# Tuning a minibinder against a TfoX family protein

The target is a TfoX family protein from the PVC group of bacteria.

Target sequence: MAYDEALERRLRSIFSDRKDVEVKKMFVGLCFMISKHMYCGFVGDTLMVRVGPEQYAKCLAEKYAREIDFTGKALKGMVYVTVEGVAKDADLQKWVDRCTKFISSLDPRGSD

Starting binder sequence: QTLLERMLEFYKDSPEKQRLVRILYNYFRRKGYSPEEAIAKTNVGMMLYVSGDYTKEDYEKLQ

Co-folded model of the target and the binder:
Amino acid sequence: MAYDEALERRLRSIFSDRKDVEVKKMFVGLCFMISKHMYCGFVGDTLMVRVGPEQYAKCLAEKYAREIDFTGKALKGMVYVTVEGVAKDADLQKWVDRCTKFISSLDPRGSD
Amino acid sequence: QTLLERMLEFYKDSPEKQRLVRILYNYFRRKGYSPEEAIAKTNVGMMLYVSGDYTKEDYEKLQ
């Protein structure tokens, strides 16, 4: 079972200057954690992104976004993004920016 | 060594996580997924568990 090493390198590059991000290696794939919560991660070539409740409906309506339903539990505020949806670096950056926007909304002291 | 055995060894220091792995793996195998697919889905469950998005209450429903 392989995961996308190129996606790993792209995400590590985007988060490289953030000291508040912990990268947690799973049995397959990675989680990019902030304050013990996953905001971005992937398994294989499929990105998981936490966008939060305010952005959820808009993000989910996009062509390459998919609902995450795990064992009958819908993970509201989080979406899968297909490999096509992050093929360009600008598209990957867009999804990370949405994640970052949500993170910033949770920290009353401010964040990057 | 099977994928399940490797995953359990990955979590050897956490009996709680090993239990969750077994619960999720068996659930997906009962749903008809291959061993490889069941491990991939179990891994998503472990990611969600670590992040607090999937809890003991959630996985106890699967037994």

Every structure, contact and ranking described here was computed, and none was measured in a laboratory.

## The middle of helix 3 and its neighbors

The first mutant combined G45Y, in the middle of helix 3, with L62N, in helix 4. It ranked lower than the starting design, which remained the best design so far. Binder Gly45 had only grazed the target's Phe70, whereas Tyr45 packed against Phe70, Thr71 and Leu75. Asn62 kept Leu62's contact with Thr71. Nearby, however, binder Leu48 lost Phe70, possibly because the bulky Tyr crowded it.

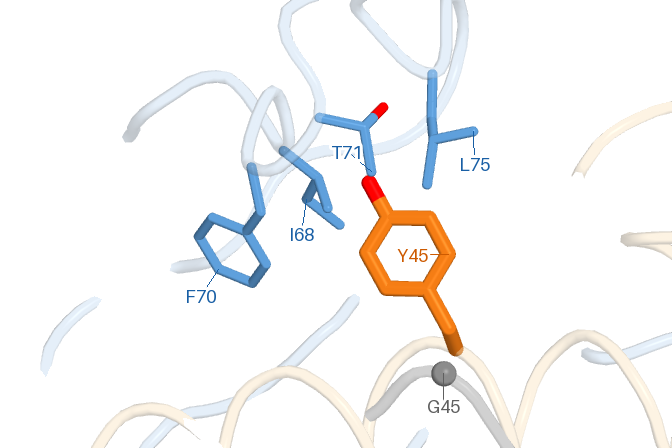
G45Y beside target residues Phe70, Thr71 and Leu75, with the old side chain in gray, the new one in orange and the target in blue. Each close-up shows one of several predicted models, with close polar atoms joined by dashes; the text follows the consensus of the predictions, so the two can differ.

The next mutant carried four changes: Y11H in helix 1, L24I in helix 2, and E36L and M47L in helix 3. Together they were predicted to be deleterious, and the starting design was kept. Ile24 lost Leu24's contact with target Phe70. Leu47 gained Met38 and held Cys31 and Met48, but gave up Met26 and Gly41. His11 and Leu36 lost only slight contacts, and binder Leu48 let go of Met78. The smaller hydrophobic contact may explain the result, though no single change can be blamed.

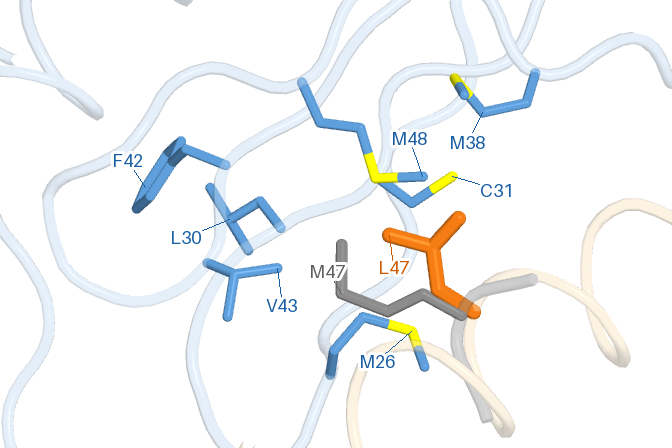
M47L among target residues Met26, Cys31, Met38 and Met48.

Y27K, in helix 2, was then paired with S51N, near the end of helix 3. This mutant also ranked lower, so the starting design stayed in place. Lys27 no longer held target Thr71, which Tyr27 had packed against. Asn51 left Met38 for Met33, and its backbone formed a hydrogen bond with target Arg109. Losing the Met38 contact may have mattered, but the two changes were not separated.

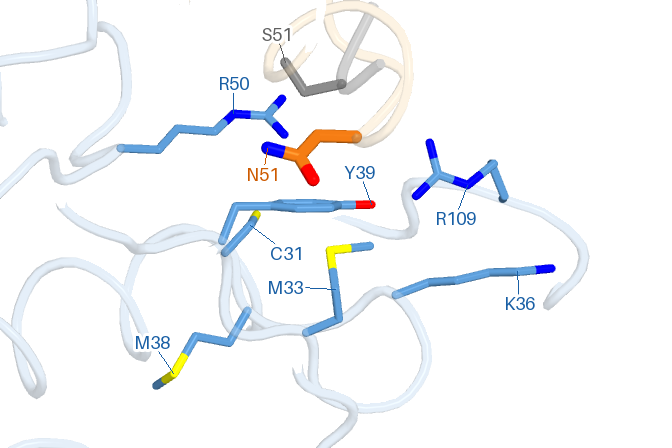
S51N near target residues Met33, Met38 and Arg109.

Position 51 changed again in a mutant joining G45L and S51W, both in helix 3. The pair was predicted to be deleterious, and the best design so far did not change. Trp51 packed on Lys24, Met26, Cys31 and Met33, but not on Met38, where Ser51 had rested. Leu45 packed on Phe70, while binder Leu48 and Tyr54 both lost that residue. Large side chains at 45 and 51 probably disturbed their neighbors, so new contacts came at the cost of old ones.

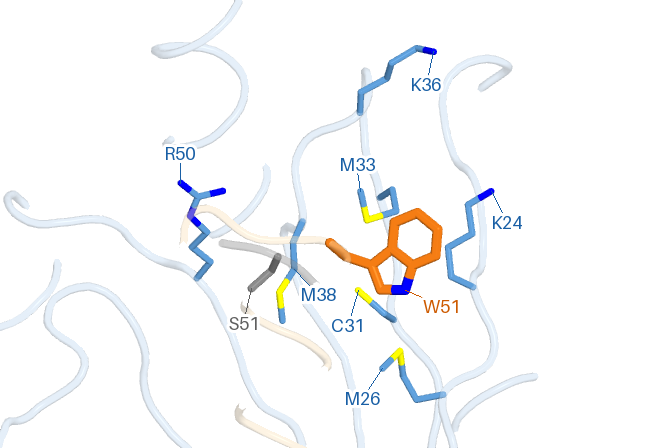
S51W over target residues Lys24, Met26, Cys31 and Met33.

## Helix 2, helix 4 and the target's Phe70–Thr71 loop

Four changes came together next: Y27N and F28L in helix 2, D53W in the loop after helix 3, and L62V in helix 4. The mutant ranked lower and was not carried forward. Asn27, Leu28 and Val62 all lost steady contact with the target, where the original residues had packed on Thr71 and, for Phe28, on Phe70 too. Trp53 packed on Arg50, Leu75 and Met78, but it has no negative charge to replace Asp53's salt bridge with Arg50. That loss may have contributed.

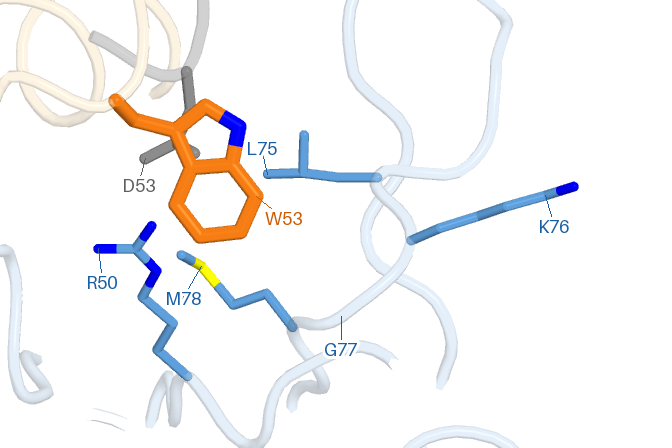
D53W near target residues Arg50, Leu75 and Met78.

A gentler pair followed: Y27H in helix 2 and I39V in helix 3. It was predicted to be neutral, ranking about level with the starting design, which was retained. His27 only brushed target Thr71, while Val39 still packed on Phe27 as Ile39 had. Val is slightly smaller than Ile but equally nonpolar, which may be why the swap was tolerated.

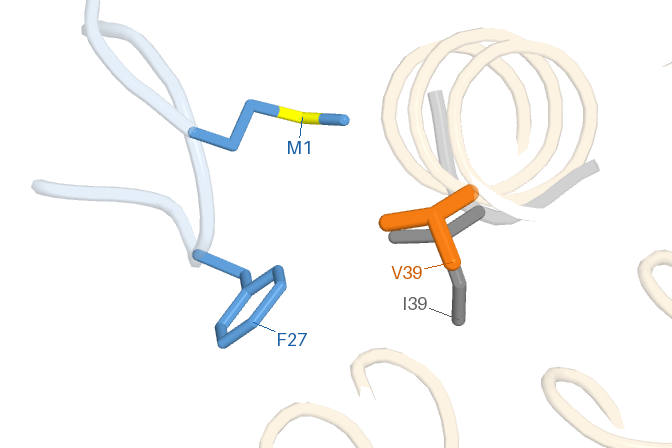
I39V facing target residues Met1 and Phe27.

## Position 43 and the target's Phe27–Val28 loop

The next mutant combined Y33R, in the loop between helices 2 and 3, with N43T, in helix 3. It was predicted to be beneficial and became the best design so far. Position 33 had no steady target contact before or after. The side chain of Asn43 had hydrogen-bonded to the backbone of target Phe27 and Val28. Thr43 gave up those bonds and packed on Met26, Val28 and Val43. Thr's less polar side chain may suit these hydrophobic neighbors better, although Y33R was never tested apart from it.

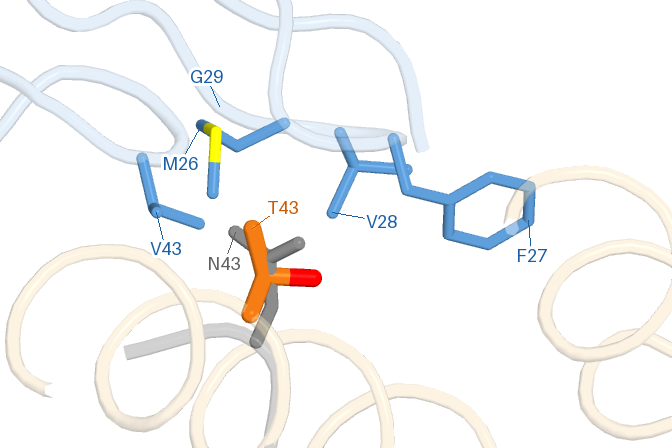
N43T among target residues Met26, Phe27, Val28 and Val43.

From that design, A40Y and T43F placed two aromatic rings on helix 3. The mutant ranked far lower, and Thr43 was kept. Tyr40 packed on Met1, Val28 and Val43, and its side chain hydrogen-bonded to the backbone of Met1. Phe43, however, kept only Met26. Elsewhere, binder Phe10 lost Phe27, and Met47 lost Met26 and Phe42. Two such large side chains were probably too much for this stretch.

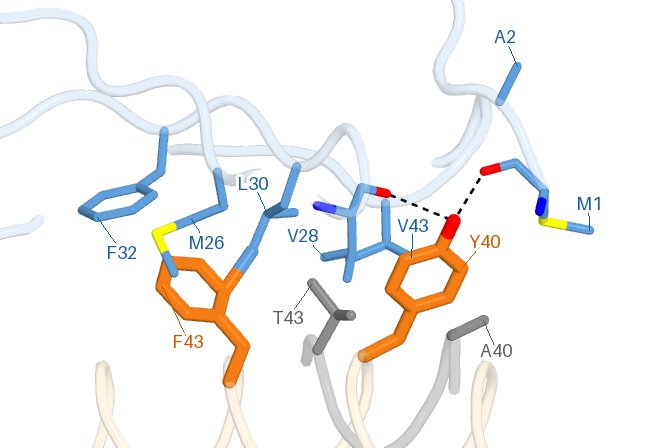
A40Y and T43F beside target residues Met1, Met26, Val28 and Val43.

R6K, in helix 1, was next combined with T43V. The pair was predicted to be neutral, so the best design so far was unchanged. Lys6 still packed on target Phe27, as Arg6 had, and Val43 packed on Met26, Phe27 and Val43. Val is close to Thr in size, which fits the small effect. Binder Arg33 also gained a salt bridge with target Asp69, while Leu24 lost Phe70.

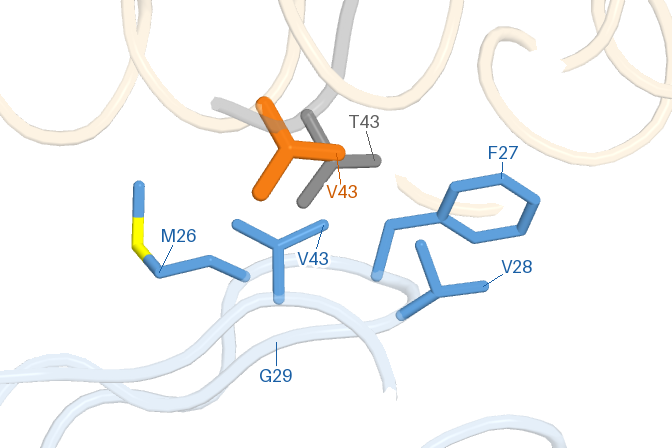
T43V near target residues Met26, Phe27 and Val43.

## The loop after helix 3

The next two changes were Y54I, in the loop, and Y59F, in helix 4. Their mutant ranked higher and became the best design so far. Ile54 kept Tyr54's packing on target Phe70 but lost Thr71, including a hydrogen bond. Position 59 made no steady contact either way. Binder Ser51 gained a side-chain hydrogen bond to the backbone of Met38, yet several other contacts disappeared. The contacts do not clearly explain the predicted gain.

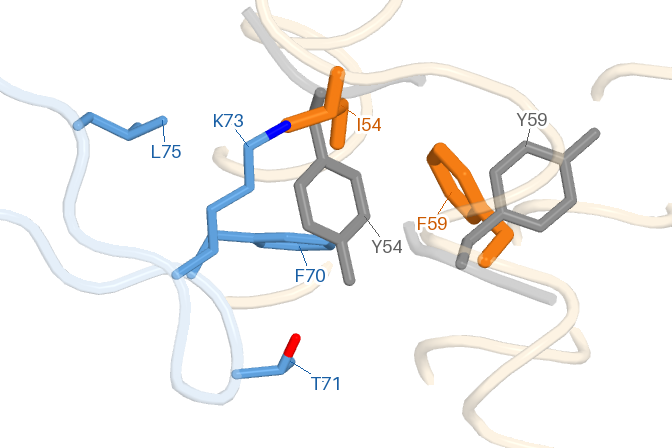
Y54I and Y59F near target residues Phe70 and Thr71.

D53Y and I54R then altered adjacent loop positions. They were predicted to be deleterious together, and Asp53 and Ile54 were retained. Tyr53 packed on Arg50 and Met78, and its side chain hydrogen-bonded to the backbone of target Lys76, but the salt bridge with Arg50 was gone. Arg54 lost Phe70 and merely grazed Leu75. Replacing nonpolar Ile with a charged residue probably weakened the hydrophobic contact there.

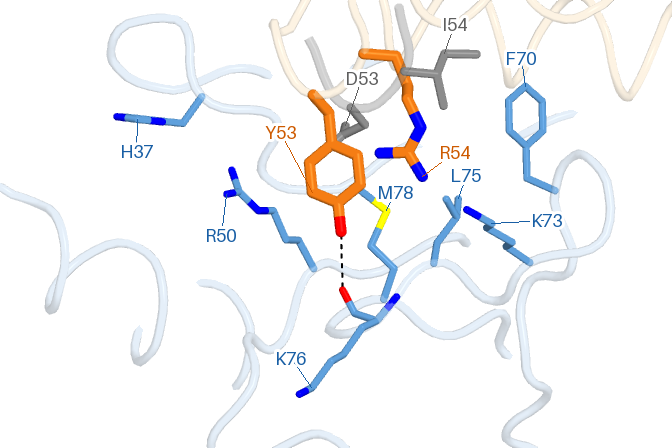
D53Y and I54R around target residues Arg50, Phe70, Leu75 and Met78.

D53Y returned alongside R6S, in helix 1. This mutant ranked far lower and was set aside. Ser6 still packed on target Phe27. Tyr53 again traded the Arg50 salt bridge for packing on Arg50, Leu75 and Met78 and a side-chain bond to the backbone of Lys76. Binder Ser51 also lost its hydrogen bonds to His37 and Met38. The missing negative charge at 53 may be part of the cause.

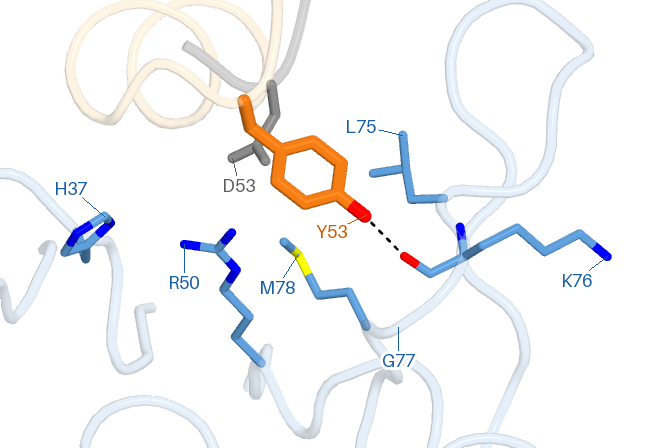
D53Y near target residues Arg50, Leu75, Lys76 and Met78.

With Y27T, from helix 2, as its partner, D53Y was tried once more. The outcome was strongly deleterious by prediction, and the best design so far stood. Thr27 lost target Thr71, while Tyr53 made the same contacts as in the previous mutant. The backbone of Ser51 lost its hydrogen bond to His37. Again, losing the charge pair with Arg50 is a plausible factor, but not an isolated one.

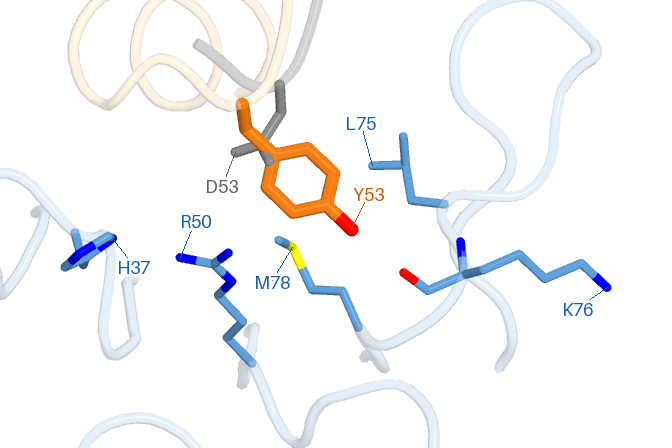
D53Y, here combined with Y27T, near target residues Arg50, Leu75, Lys76 and Met78.

A broader mutant brought L24A and Y27F in helix 2, T43N in helix 3 and I54L in the loop. It ranked lower and was not adopted. Ala24 barely reached target Phe70, probably because its side chain is so short. Phe27 kept Thr71, and Leu54 packed on Phe70 and Lys73. Asn43 restored the side-chain hydrogen bonds to the backbone of Phe27 and Val28, but lost Val43. Which change weighed most remains unknown.

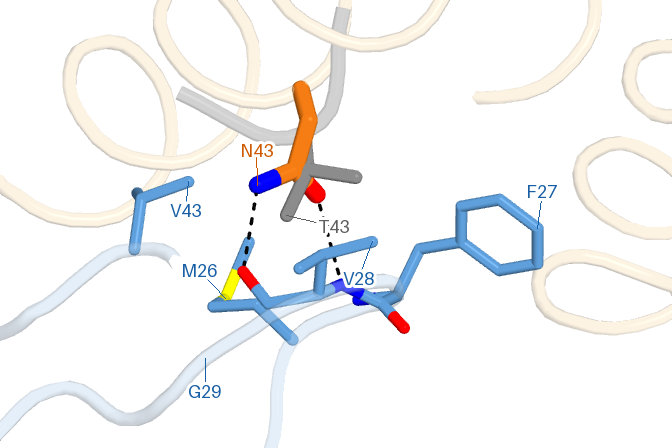
T43N beside target residues Phe27, Val28 and Val43.

## Helix 3 with helix 1, and the outer contacts

Four changes were made together: R6K in helix 1, and A40L, V44A and M46F in helix 3. The mutant was predicted to be beneficial and became the best design so far. Lys6 stayed on target Phe27. Leu40 packed on Met1 and Val43, where Ala40 had only touched Val43, and Phe46 packed on Met26, which Met46 had barely met. Ala44 kept Met48 but gave up Val43. Larger nonpolar side chains at 40 and 46 may have helped, though the four were not separated.

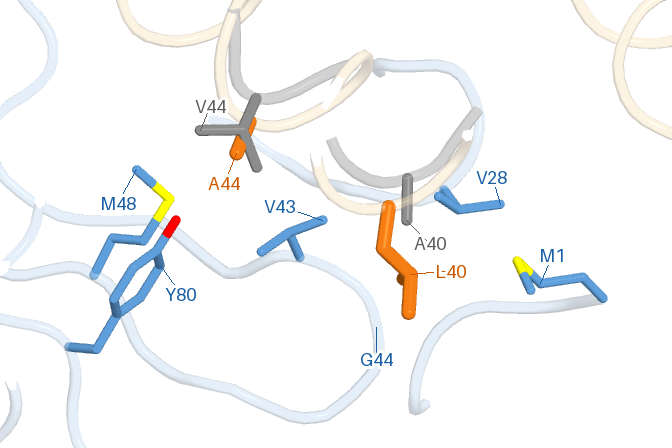
A40L and V44A near target residues Met1, Val43 and Met48.

F10M, in helix 1, was next joined by L62K, in helix 4. The mutant ranked lower, leaving the best design so far as it was. Met10 still packed on Met26 and Phe27. Lys62 hydrogen-bonded to target Thr71 and packed on it, but lost Phe70. A charged side chain is a poorer match for that aromatic ring than Leu, which may partly explain the result.

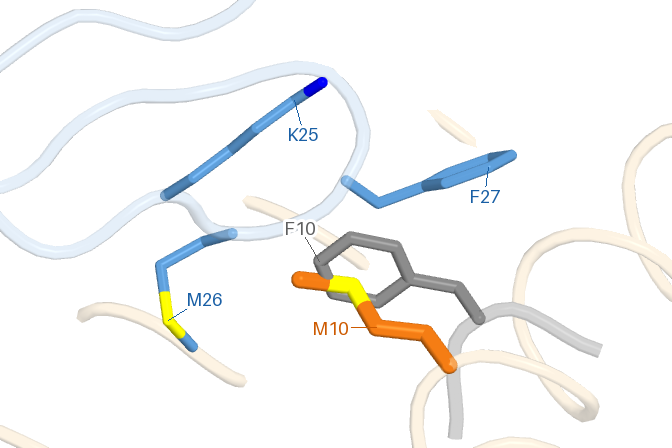
F10M against target residues Met26 and Phe27.

The final mutant paired E36N, in helix 3, with D53K, in the loop. It was predicted to be deleterious and was not carried forward. Asn36 still packed on target Met1. Lys53 packed on Met78 and its side chain hydrogen-bonded to the backbone of Lys76, but it put a positive charge near Arg50 in place of a salt bridge. That reversal is a likely contributor. Ser51 also lost its hydrogen bonds to His37 and Met38.

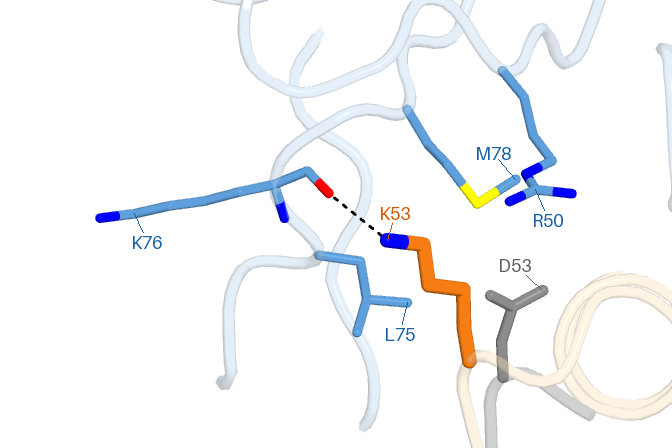
D53K near target residues Arg50, Lys76 and Met78.

The best design overall therefore carried Y33R, N43T, Y54I, Y59F, R6K, A40L, V44A and M46F, and ranked far higher than the start.

Final binder sequence: QTLLEKMLEFYKDSPEKQRLVRILYNYFRRKGRSPEEAILKTTAGFMLYVSGDITKEDFEKLQ

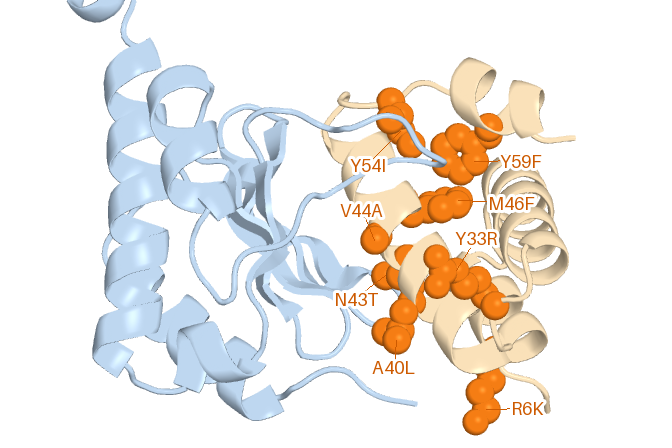
The whole final complex, with the target in pale blue, the binder in pale orange and the changed side chains as orange spheres.

## What this target wants from a binder

The predictions favor a hydrophobic helix 3 lying over the target's strands. Met47 sits at its center, touching Met26, Cys31, Met38, Gly41, Phe42 and Met48. Position 43 favors a small side chain: Thr and Val ranked alike, while mutants with Asn or Phe there ranked lower. Leu at 40 and Phe at 46 belong to the best design, but their separate effects are unknown.

Around the target's Phe70 and Thr71, nonpolar side chains are favored at binder positions 24, 54 and 62. Position 27 tolerated His, while Lys, Asn and Thr appeared only in lower-ranked mutants. In helix 1, Phe10 and a long side chain at position 6 cover Phe27.

Asp53 is best kept for its salt bridge with target Arg50: Trp, Tyr and Lys all lost it, and every mutant carrying them ranked lower. Ser51 is best left small and polar, and Gly45 small. The predictions advise against bulk at 45 and 51, paired aromatic rings at 40 and 43, and charge at 54 or 62. Most of these changes were tested in company, so each lesson is a lead to test alone.